# Designing a minibinder for a Neisseriales LuxR-type protein

This site on an HTH LuxR-type domain-containing protein from Neisseriales mixes aromatic and aliphatic side chains with charged ones. A binder faces the problem of covering the greasy surface while leaving the charges solvated or suitably paired. All structures and outcomes below are unverified model predictions, not measurements.

Target: MLKSKIGFYNYVRFMSNLLSEYCIFTKKFKSNHNIIIVNLDMKILCITNPEFFTRYNAGFEENSNLFDCLKHLPLMDKKSEIYTNLIISKKVQGYFIAQDLDGSSGHLIDRVYLSPIMDENQELVGIELECISMAGLPIINILDEEKDYQLHFPTLTKREYEIAVLKYLGKTDREISEILSTKGSPVSDKTIASIVYNQLYRKLDVHNKSDLIKKIHNSGMDKFIPKSLIASNQLIVFSTLDLS

Starting binder, three helices in 64 residues: SEEEIFANMVFVFSQMLEDGLEGLDDEEFKKKYREYVKKLEKTFDIEVSEEEIEEAFKIVDNFN

The predicted pose of the binder on its target:
């Protein structure tokens, strides 16, 4: 007989109890957050704000499988990445989910985090999904054609504007290079850095990253998102370093 | 890796516990464990090798 099967069953039972306690804590102290907690089987244990999650039309409810609920969203193309990066490597995973509200100019954009829930020994106990609505700025205009950029932001090229928005979203020059290269226009992180320093700082009359971010916000550039960065069935992945 | 094997064990044991399979003898346990590994593979679109499964059995045998 395998000597410690009972011991390992007691261990996973203990983990299940810890996760249950964390669900109680979350419902009590994070009720104003949009959180779904799952166990390692992807079973939903807790939903803090179920009315928020109706926007995904996914049928989220306790005891449902999270991946079954999300089957129509592009997150399902990321299942092995979630396993490797979140479950094995215990790194927070970040995404954007964009939904076309009416098929016209309006989009609903949410920032989505998948975080490991760990015990005191750094062993994975569960997964927390948190959604942060960007709809506190609720109408995001989509910039599709060159004339749209000229109308609203005539001093910046499309490339410069894309970089400015990604810097505002907390992306590094390397991450911006990777994102833009995936969109079919290869660009190095050194070229991104040059554009930020030689074009964005100059054209926006700023001298550092903090002032650049403030300028982007005060100009309303965060309310005008390039279509090239957003699609209704597409995710933009960003690193955990940008989440602090 | 050891972290991957342990995570797989947690997944499989948690599912088997939920399904009431706690009291199996060693041969039935190993058979069910392999069945639940296939569920894990499907859940995350991954592969788990036979060597990883056998290493998991060694870890279970030494778990206190």
């Amino acid at each position: 007989m395998l000597k410690s099967k009972i011991g390992f069953y007691n261990y996973v039972r203990f983990m299940s109890n810890l996760l249950s306690e964390y669900c109680i804590f979350t419902k009590k102290f994070k009720s104003n957050h949009n959180i779904i907690i799952v166990n390692l089987d992807m079973k939903i244990l807790c939903i803090t704000n179920p009315e928020f999650f109706t926007r995904y039309n996914a049928g989220f409810e306790e005891n449902s499988n999270l991946f079954d609920c999300l089957k129509h969203l592009p997150l399902m193309d990321k299942k092995s990445e979630i396993y490797t990066n979140l479950i094995i490597s215990k790194k927070v995973q970040g995404y954007f989910i964009a939904q076309d509200l009416d098929g016209s100019s309006g989009h609903l954009i949410d920032r989505v985090y998948l975080s490991p829930i760990m015990d005191e020994n750094q062993e994975l106990v569960g997964i927390e999904l948190e959604c942060i609505s960007m709809a506190g700025l609720p109408i995001i205009n989509i910039l599709d054609e060159e004339k749209d950029y000229q109308l609203h932001f005539p001093t910046l090229t499309k490339r410069e504007y894309e970089i400015a928005v990604l810097k505002y979203l907390g992306k590094t020059d390397r991450e911006i290079s990777e994102i833009l290269s995936t969109k079919g226009s290869p660009v190095s992180d050194k070229t991104i850095a040059s554009i930020v320093y030689n074009q964005l700082y100059r054209k926006l009359d700023v001298h550092n990253k903090s002032d650049l971010i403030k300028k982007i916000h005060n100009s309303g550039m965060d309310k005008f998102i390039p279509k090239s960065l957003i699609a209704s069935n597409q995710l933009i992945v960003f690193s955990t370093l940008d989440l602090s | 890796s050891e972290e991957e094997i342990f995570a797989n064990m947690v997944f499989v044991f948690s599912q088997m516990l939920e399904d009431g399979l706690e009291g199996l003898d060693d041969e039935e346990f190993k058979k069910k464990y392999r069945e639940y590994v296939k569920k894990l593979e499907k859940t995350f679109d991954i592969e788990v090798s036979e060597e990883e499964i056998e290493e998991a059995f060694k870890i279970v045998d030494n778990f206190n």

Each mutant was compared with the parent, the best design up to that point. Substitutions always refer to the binder.

## Phe13 to Trp

Phe13, in helix 1, lay against target Phe8, Tyr9 and Val12. With Trp here, the binder was predicted to bind much worse. The indole reached target Lys5 but left Val12, suggesting that it was too large to sit as Phe had.

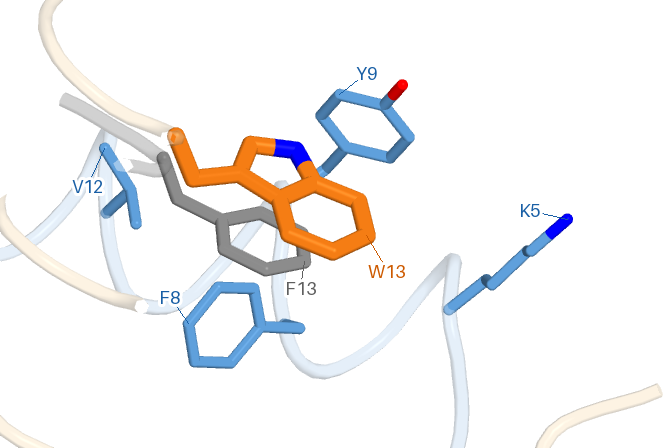
Phe13 to Trp near target Lys5, Phe8, Tyr9 and Val12, with the old side chain gray, the new one orange and the target blue. These views use one predicted model apiece and draw its polar contacts as dashes; some don't hold up in repeat predictions, and the text doesn't count them.

## Leu17 to Phe

Leu17, one turn along, touched target Tyr9 and Arg13. Following the substitution, the modelled complex was less stable. Phe met the same two residues, so the contacts left the loss unexplained.

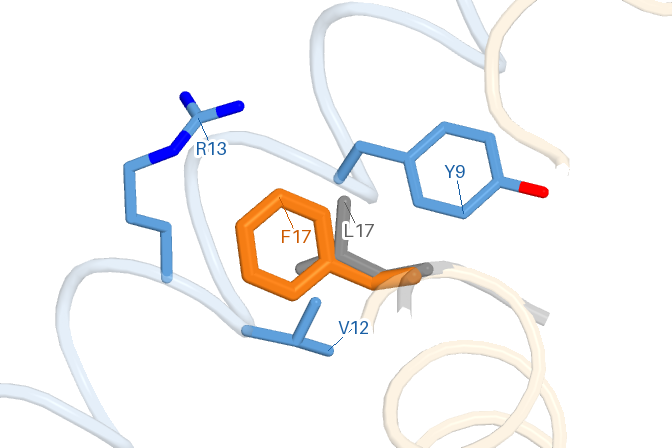
Leu17 to Phe near target Tyr9, Val12 and Arg13.

## Phe44 to Tyr

Phe44, in helix 2, sat among target Met42, Phe67, Tyr83 and Ile87, with a backbone hydrogen bond to Ser80. The Tyr mutant was predicted to bind more tightly and became the parent. It kept those contacts and added a hydrogen bond to the backbone of target Leu40, which may have helped by giving the hydroxyl a partner.

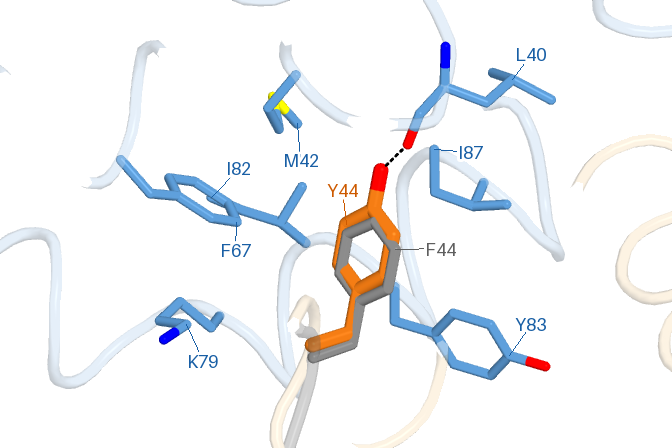
Phe44 to Tyr among target Leu40, Met42, Phe67, Tyr83 and Ile87.

## Phe29 to His

Phe29, in helix 2, rested on target Lys5. The computed effect of His on binding was strongly detrimental, and no reliable pose emerged. The smaller, more polar ring may have covered the lysine's hydrocarbon stem poorly or weakened the binder's own packing.

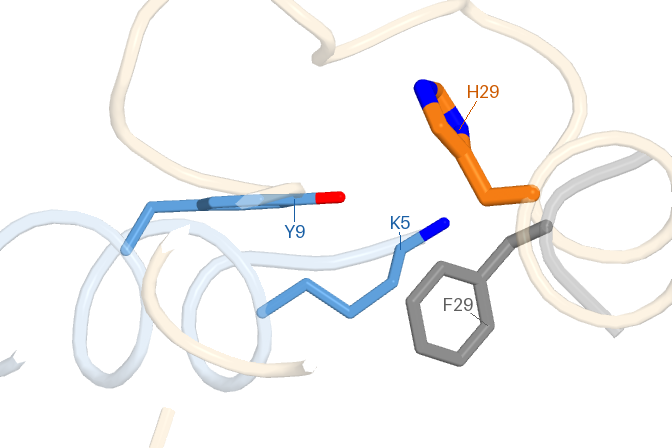
Phe29 to His, overlaid on the parent's pose, near target Lys5 and Tyr9.

## Phe6 to Tyr and Phe13 to Val

In helix 1, Phe6 touched target Phe8 and Tyr11, while Phe13 touched target Lys5, Phe8, Tyr9 and Val12. With both substitutions, the binder was expected to bind much worse. Tyr6 made no lasting contact, and Val13 fell short of target Lys5. Both probably thinned the hydrophobic cover, though their shares could not be separated.

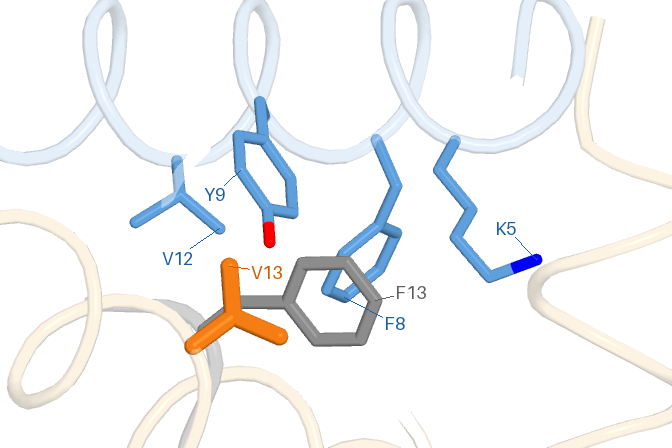
Phe13 to Val near target Lys5, Phe8, Tyr9 and Val12.

## Thr43 to Lys and Val60 to Leu

Thr43, in helix 2, touched target Phe67, and Val60, in helix 3, touched target Ser4 and Lys5. Following these substitutions, the predicted complex was more stable, and both were carried forward. Lys43 kept the Phe67 contact and added a salt bridge to target Asp41 and a hydrogen bond to its backbone. Leu60 reached target Met1 and Phe8. Charge pairing, wider hydrophobic contact or both could have contributed.

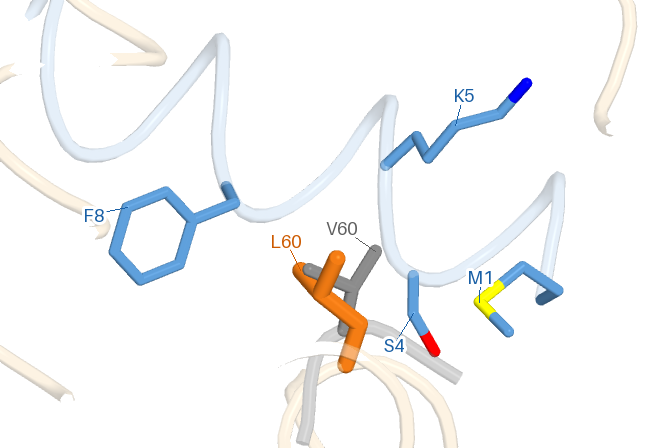
Val60 to Leu near target Met1, Ser4, Lys5 and Phe8.

## Phe29 to His

In the new parent, Phe29 still lay against target Lys5. The His mutant was predicted to bind far less tightly and again had no dependable pose. The gains elsewhere apparently could not make up for losing this nonpolar ring.

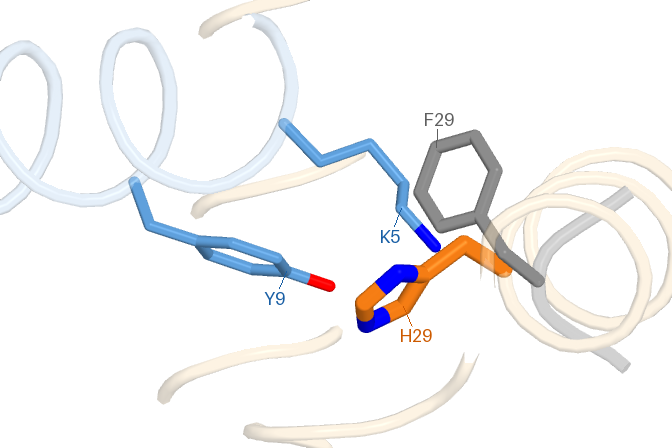
Phe29 to His, overlaid on the parent's pose, near target Lys5 and Tyr9.

## Tyr44 to Phe and Asp45 to Gly

Tyr44 hydrogen-bonded to the backbone of target Leu40, and Asp45, in the following loop, paired with target Lys79. The predicted effect on binding was about neutral, and the parent was retained. Both polar links disappeared, but Phe44 kept the ring's packing. The hydroxyl thus seemed dispensable here, unless Gly45 offset its loss.

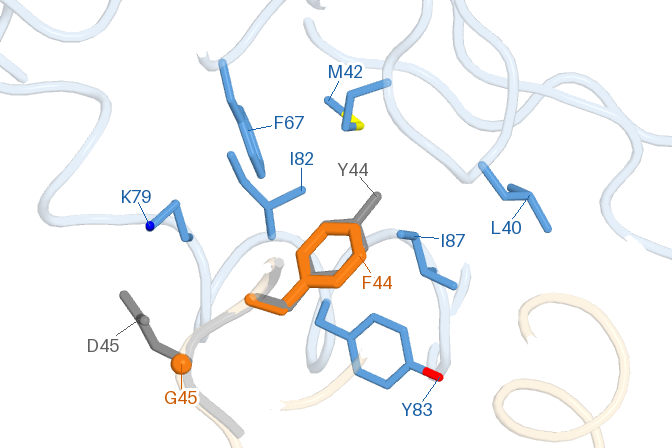
Tyr44 to Phe and Asp45 to Gly, with target Leu40, Met42, Phe67, Lys79 and Tyr83.

## Val10 to Ser and Ser14 to Asn

In helix 1, Val10 nestled against target Phe8, Met15 and Leu40, while Ser14 only grazed target Val12. With both changed, the binder was predicted to bind much worse, and its placement became uncertain. A hydroxyl in that greasy patch was the likelier cause, although Asn14 was never tested alone.

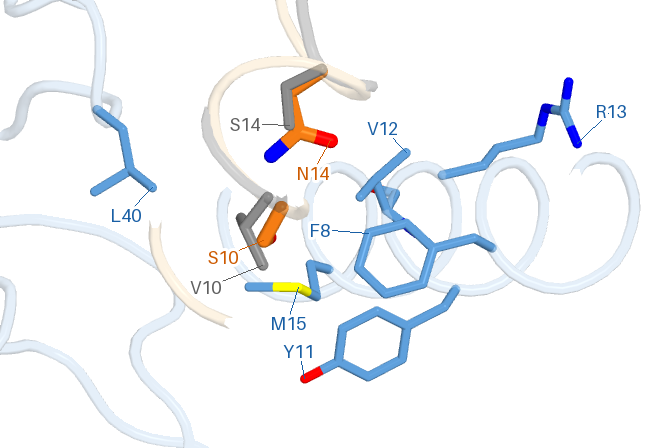
Val10 to Ser and Ser14 to Asn, overlaid on the parent's pose, near target Phe8, Val12, Met15 and Leu40.

## Phe11 to Tyr and Lys30 to Glu

Phe11, in helix 1, lay on target Leu40 and Asp41, and Lys30, in helix 2, brushed target Met1. Following the substitutions, the computed complex was more stable, and this mutant became the parent. Binder Tyr11 kept the packing and hydrogen-bonded to target Asp41, while Glu30 stayed peripheral. The new bond was a plausible cause, but the charge reversal could also have mattered.

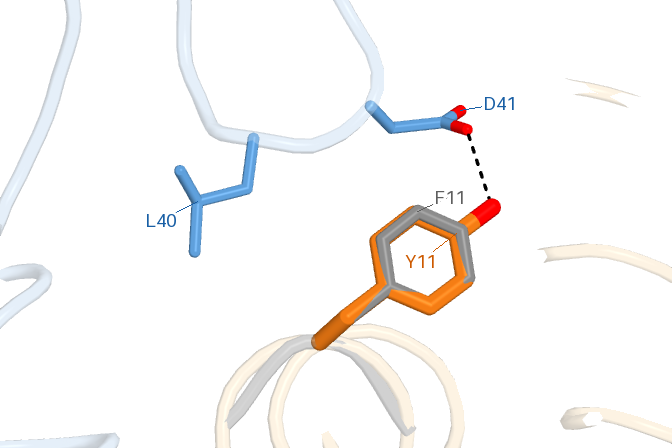
Phe11 to Tyr beside target Leu40 and Asp41.

## Tyr44 to Glu

Tyr44 filled the space among target Met42, Phe67, Tyr83 and Ile87. The Glu mutant was predicted to bind far less tightly. Glu44 lost that packing and merely skimmed target Lys79, and binder Asn8 lost its hydrogen bonds to target Tyr83. A carboxylate was probably too costly to bury where either aromatic ring had fitted.

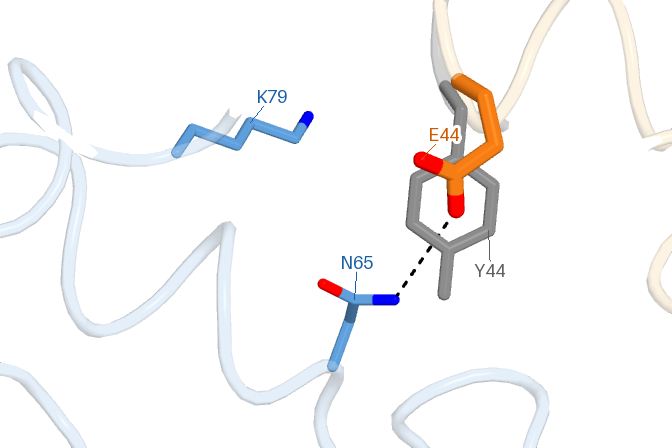
Tyr44 to Glu, with the parent overlaid on the mutant's pose, near target Asn65 and Lys79.

## Glu18 to Gly and Lys43 to Glu

Glu18, in helix 1, paired with target Lys43. The binder's own Lys43 paired with target Asp41 and also contacted target Asn65 and Phe67. The modelled effect on binding was strongly detrimental. Both salt bridges vanished, although Glu43 still reached Asn65 and Phe67. Repulsion from Asp41 and a glycine-weakened helix may have added to the loss.

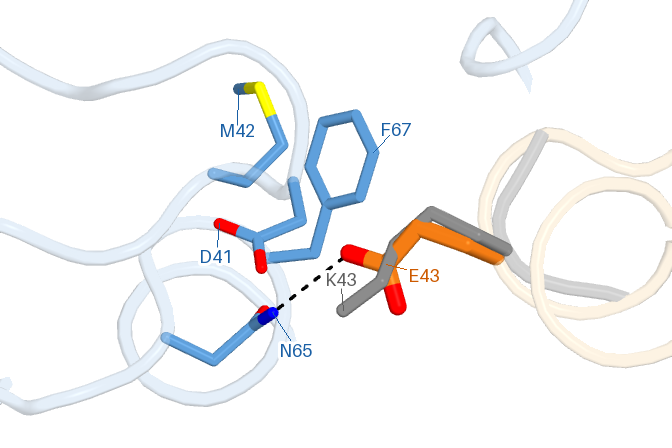
Lys43 to Glu near target Asp41, Met42, Asn65 and Phe67.

## Ala7 to Pro and Lys43 to Arg

Ala7, in helix 1, lightly touched target Tyr83, Ile87 and Ile88, while binder Lys43 engaged target Asp41, Asn65 and Phe67. With both substitutions, the binder was predicted to bind about equally well, and neither was kept. Pro7 settled against target Ile88, and Arg43 reproduced the lysine's contacts, suggesting that either long cation could serve.

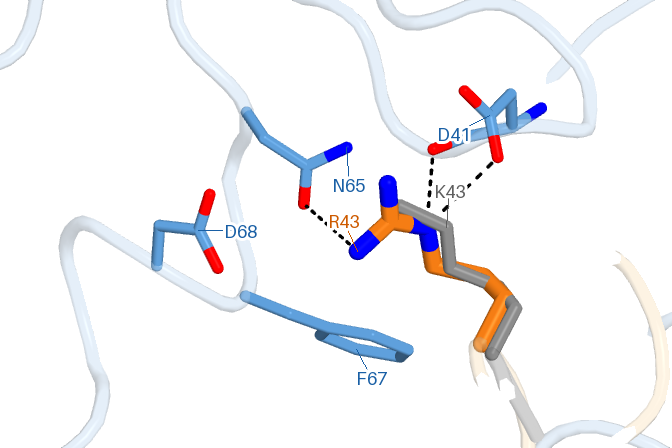
Lys43 to Arg near target Asp41, Asn65, Phe67 and Asp68.

## Val10 to Asp and Phe29 to Gln

Val10 touched target Phe8, Met15 and Leu40, and Phe29 touched target Lys5. Following these substitutions, the predicted complex was much less stable and lacked a well-defined pose. Each put a polar group in place of a hydrophobic contact, so either might have been responsible.

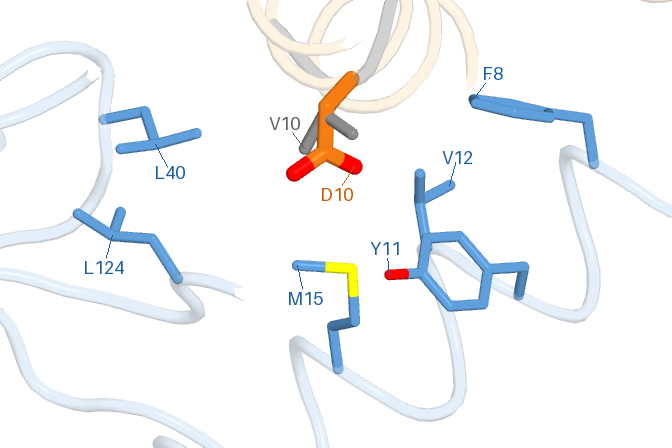
Val10 to Asp, overlaid on the parent's pose, among target Phe8, Tyr11, Val12, Met15 and Leu40.

## Lys43 to Thr

Binder Lys43 bonded to target Asp41 and Asn65 and lay on target Phe67. This revertant was expected to bind far less tightly. Thr43 kept only the Phe67 contact. Because it changed alone, the result supported a real contribution from the lysine, probably through its reach and charge.

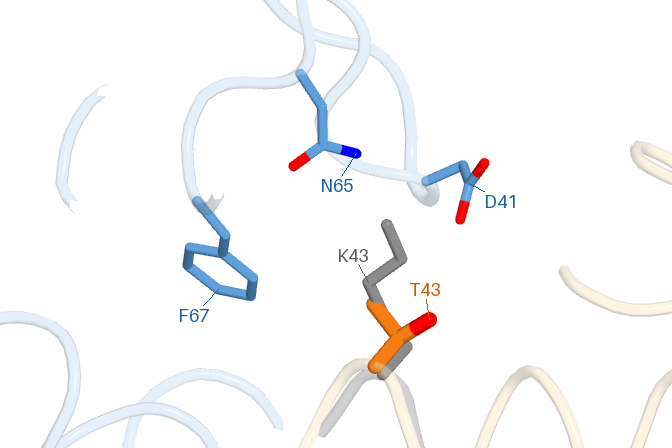
Lys43 to Thr near target Asp41, Asn65 and Phe67.

## Met9 to Gln and Val10 to Ala

Both residues pressed on target Phe8, with Val10 also reaching target Met15 and Leu40. The predicted effect on binding was strongly detrimental, leaving no trustworthy pose. Gln added polarity and Ala removed bulk, and either could have loosened the packing around Phe8.

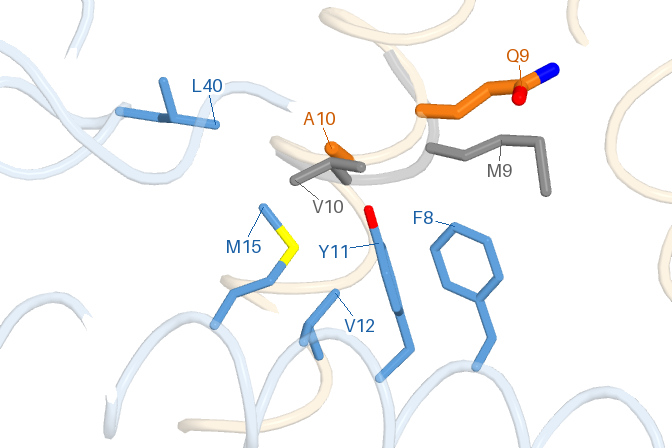
Met9 to Gln and Val10 to Ala, overlaid on the parent's pose, near target Phe8, Met15 and Leu40.

## Val10 to Pro

Val10, with its contacts to target Phe8, Met15 and Leu40, was next changed alone. With Pro, the binder was predicted to bind much worse and could not be placed with confidence. Proline lacks both valine's branch and a backbone NH, so it probably disturbed the packing and the helix together.

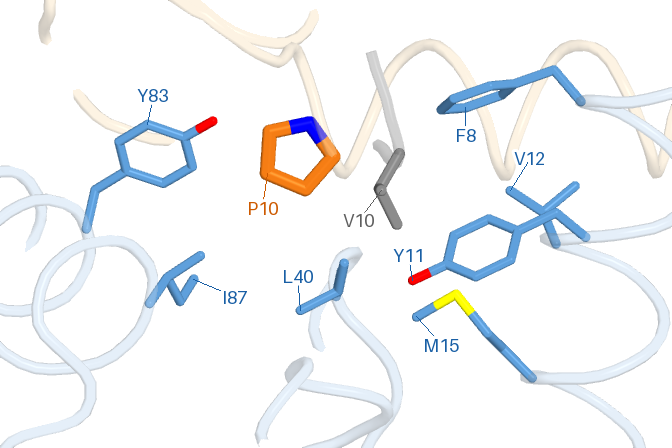
Val10 to Pro, overlaid on the parent's pose, near target Phe8, Met15, Leu40 and Tyr83.

## Met16 to Tyr

Met16, in helix 1, made only glancing contact with target Tyr9. Following the substitution, the modelled complex was much less stable, with no convincing pose. So slight a contact did not explain this, though the bulky ring may have upset the binder's fold.

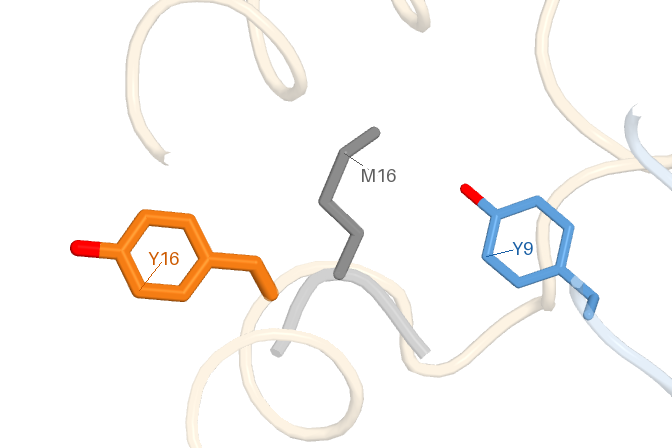
Met16 to Tyr, overlaid on the parent's pose, near target Tyr9.

## The final design

The best design carried Phe11 to Tyr, Lys30 to Glu, Thr43 to Lys, Phe44 to Tyr and Val60 to Leu. It was predicted to bind far better than the starting binder, with a confidently modelled interface.

Final binder: SEEEIFANMVYVFSQMLEDGLEGLDDEEFEKKYREYVKKLEKKYDIEVSEEEIEEAFKILDNFN

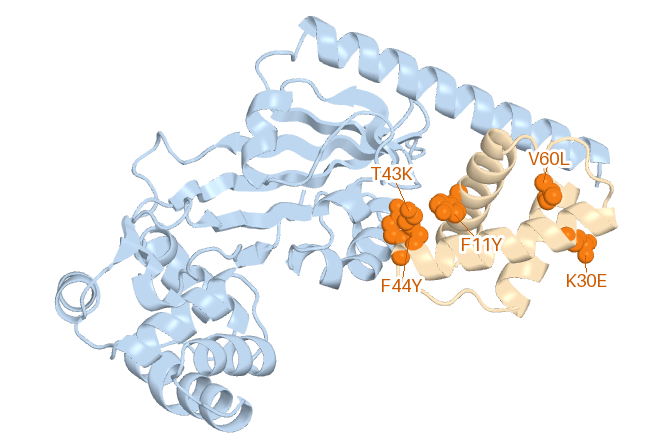
The final complex, with the target pale blue, the binder pale orange and side chains that differ from the start as orange spheres.

## What this target wants

The predictions favored closely fitted hydrophobic side chains along the target helix bearing Lys5, Phe8, Tyr9 and Val12: binder Val10, Phe13, Leu17 and Phe29, supported by Phe6, Met9 and Leu60. A second patch, around target Met42, Phe67, Tyr83 and Ile87, suited an aromatic ring at binder position 44. Target Asp41 suited a long cation at binder position 43 and possibly a tyrosine hydroxyl at position 11.

The predictions disfavored polar replacements at binder positions 29 and 44, proline at 10, extra bulk at 13, 16 and 17, and a short side chain at 43. Smaller or polar residues at 10 and an acid at 43 also appeared best avoided, though these were tested only alongside other substitutions.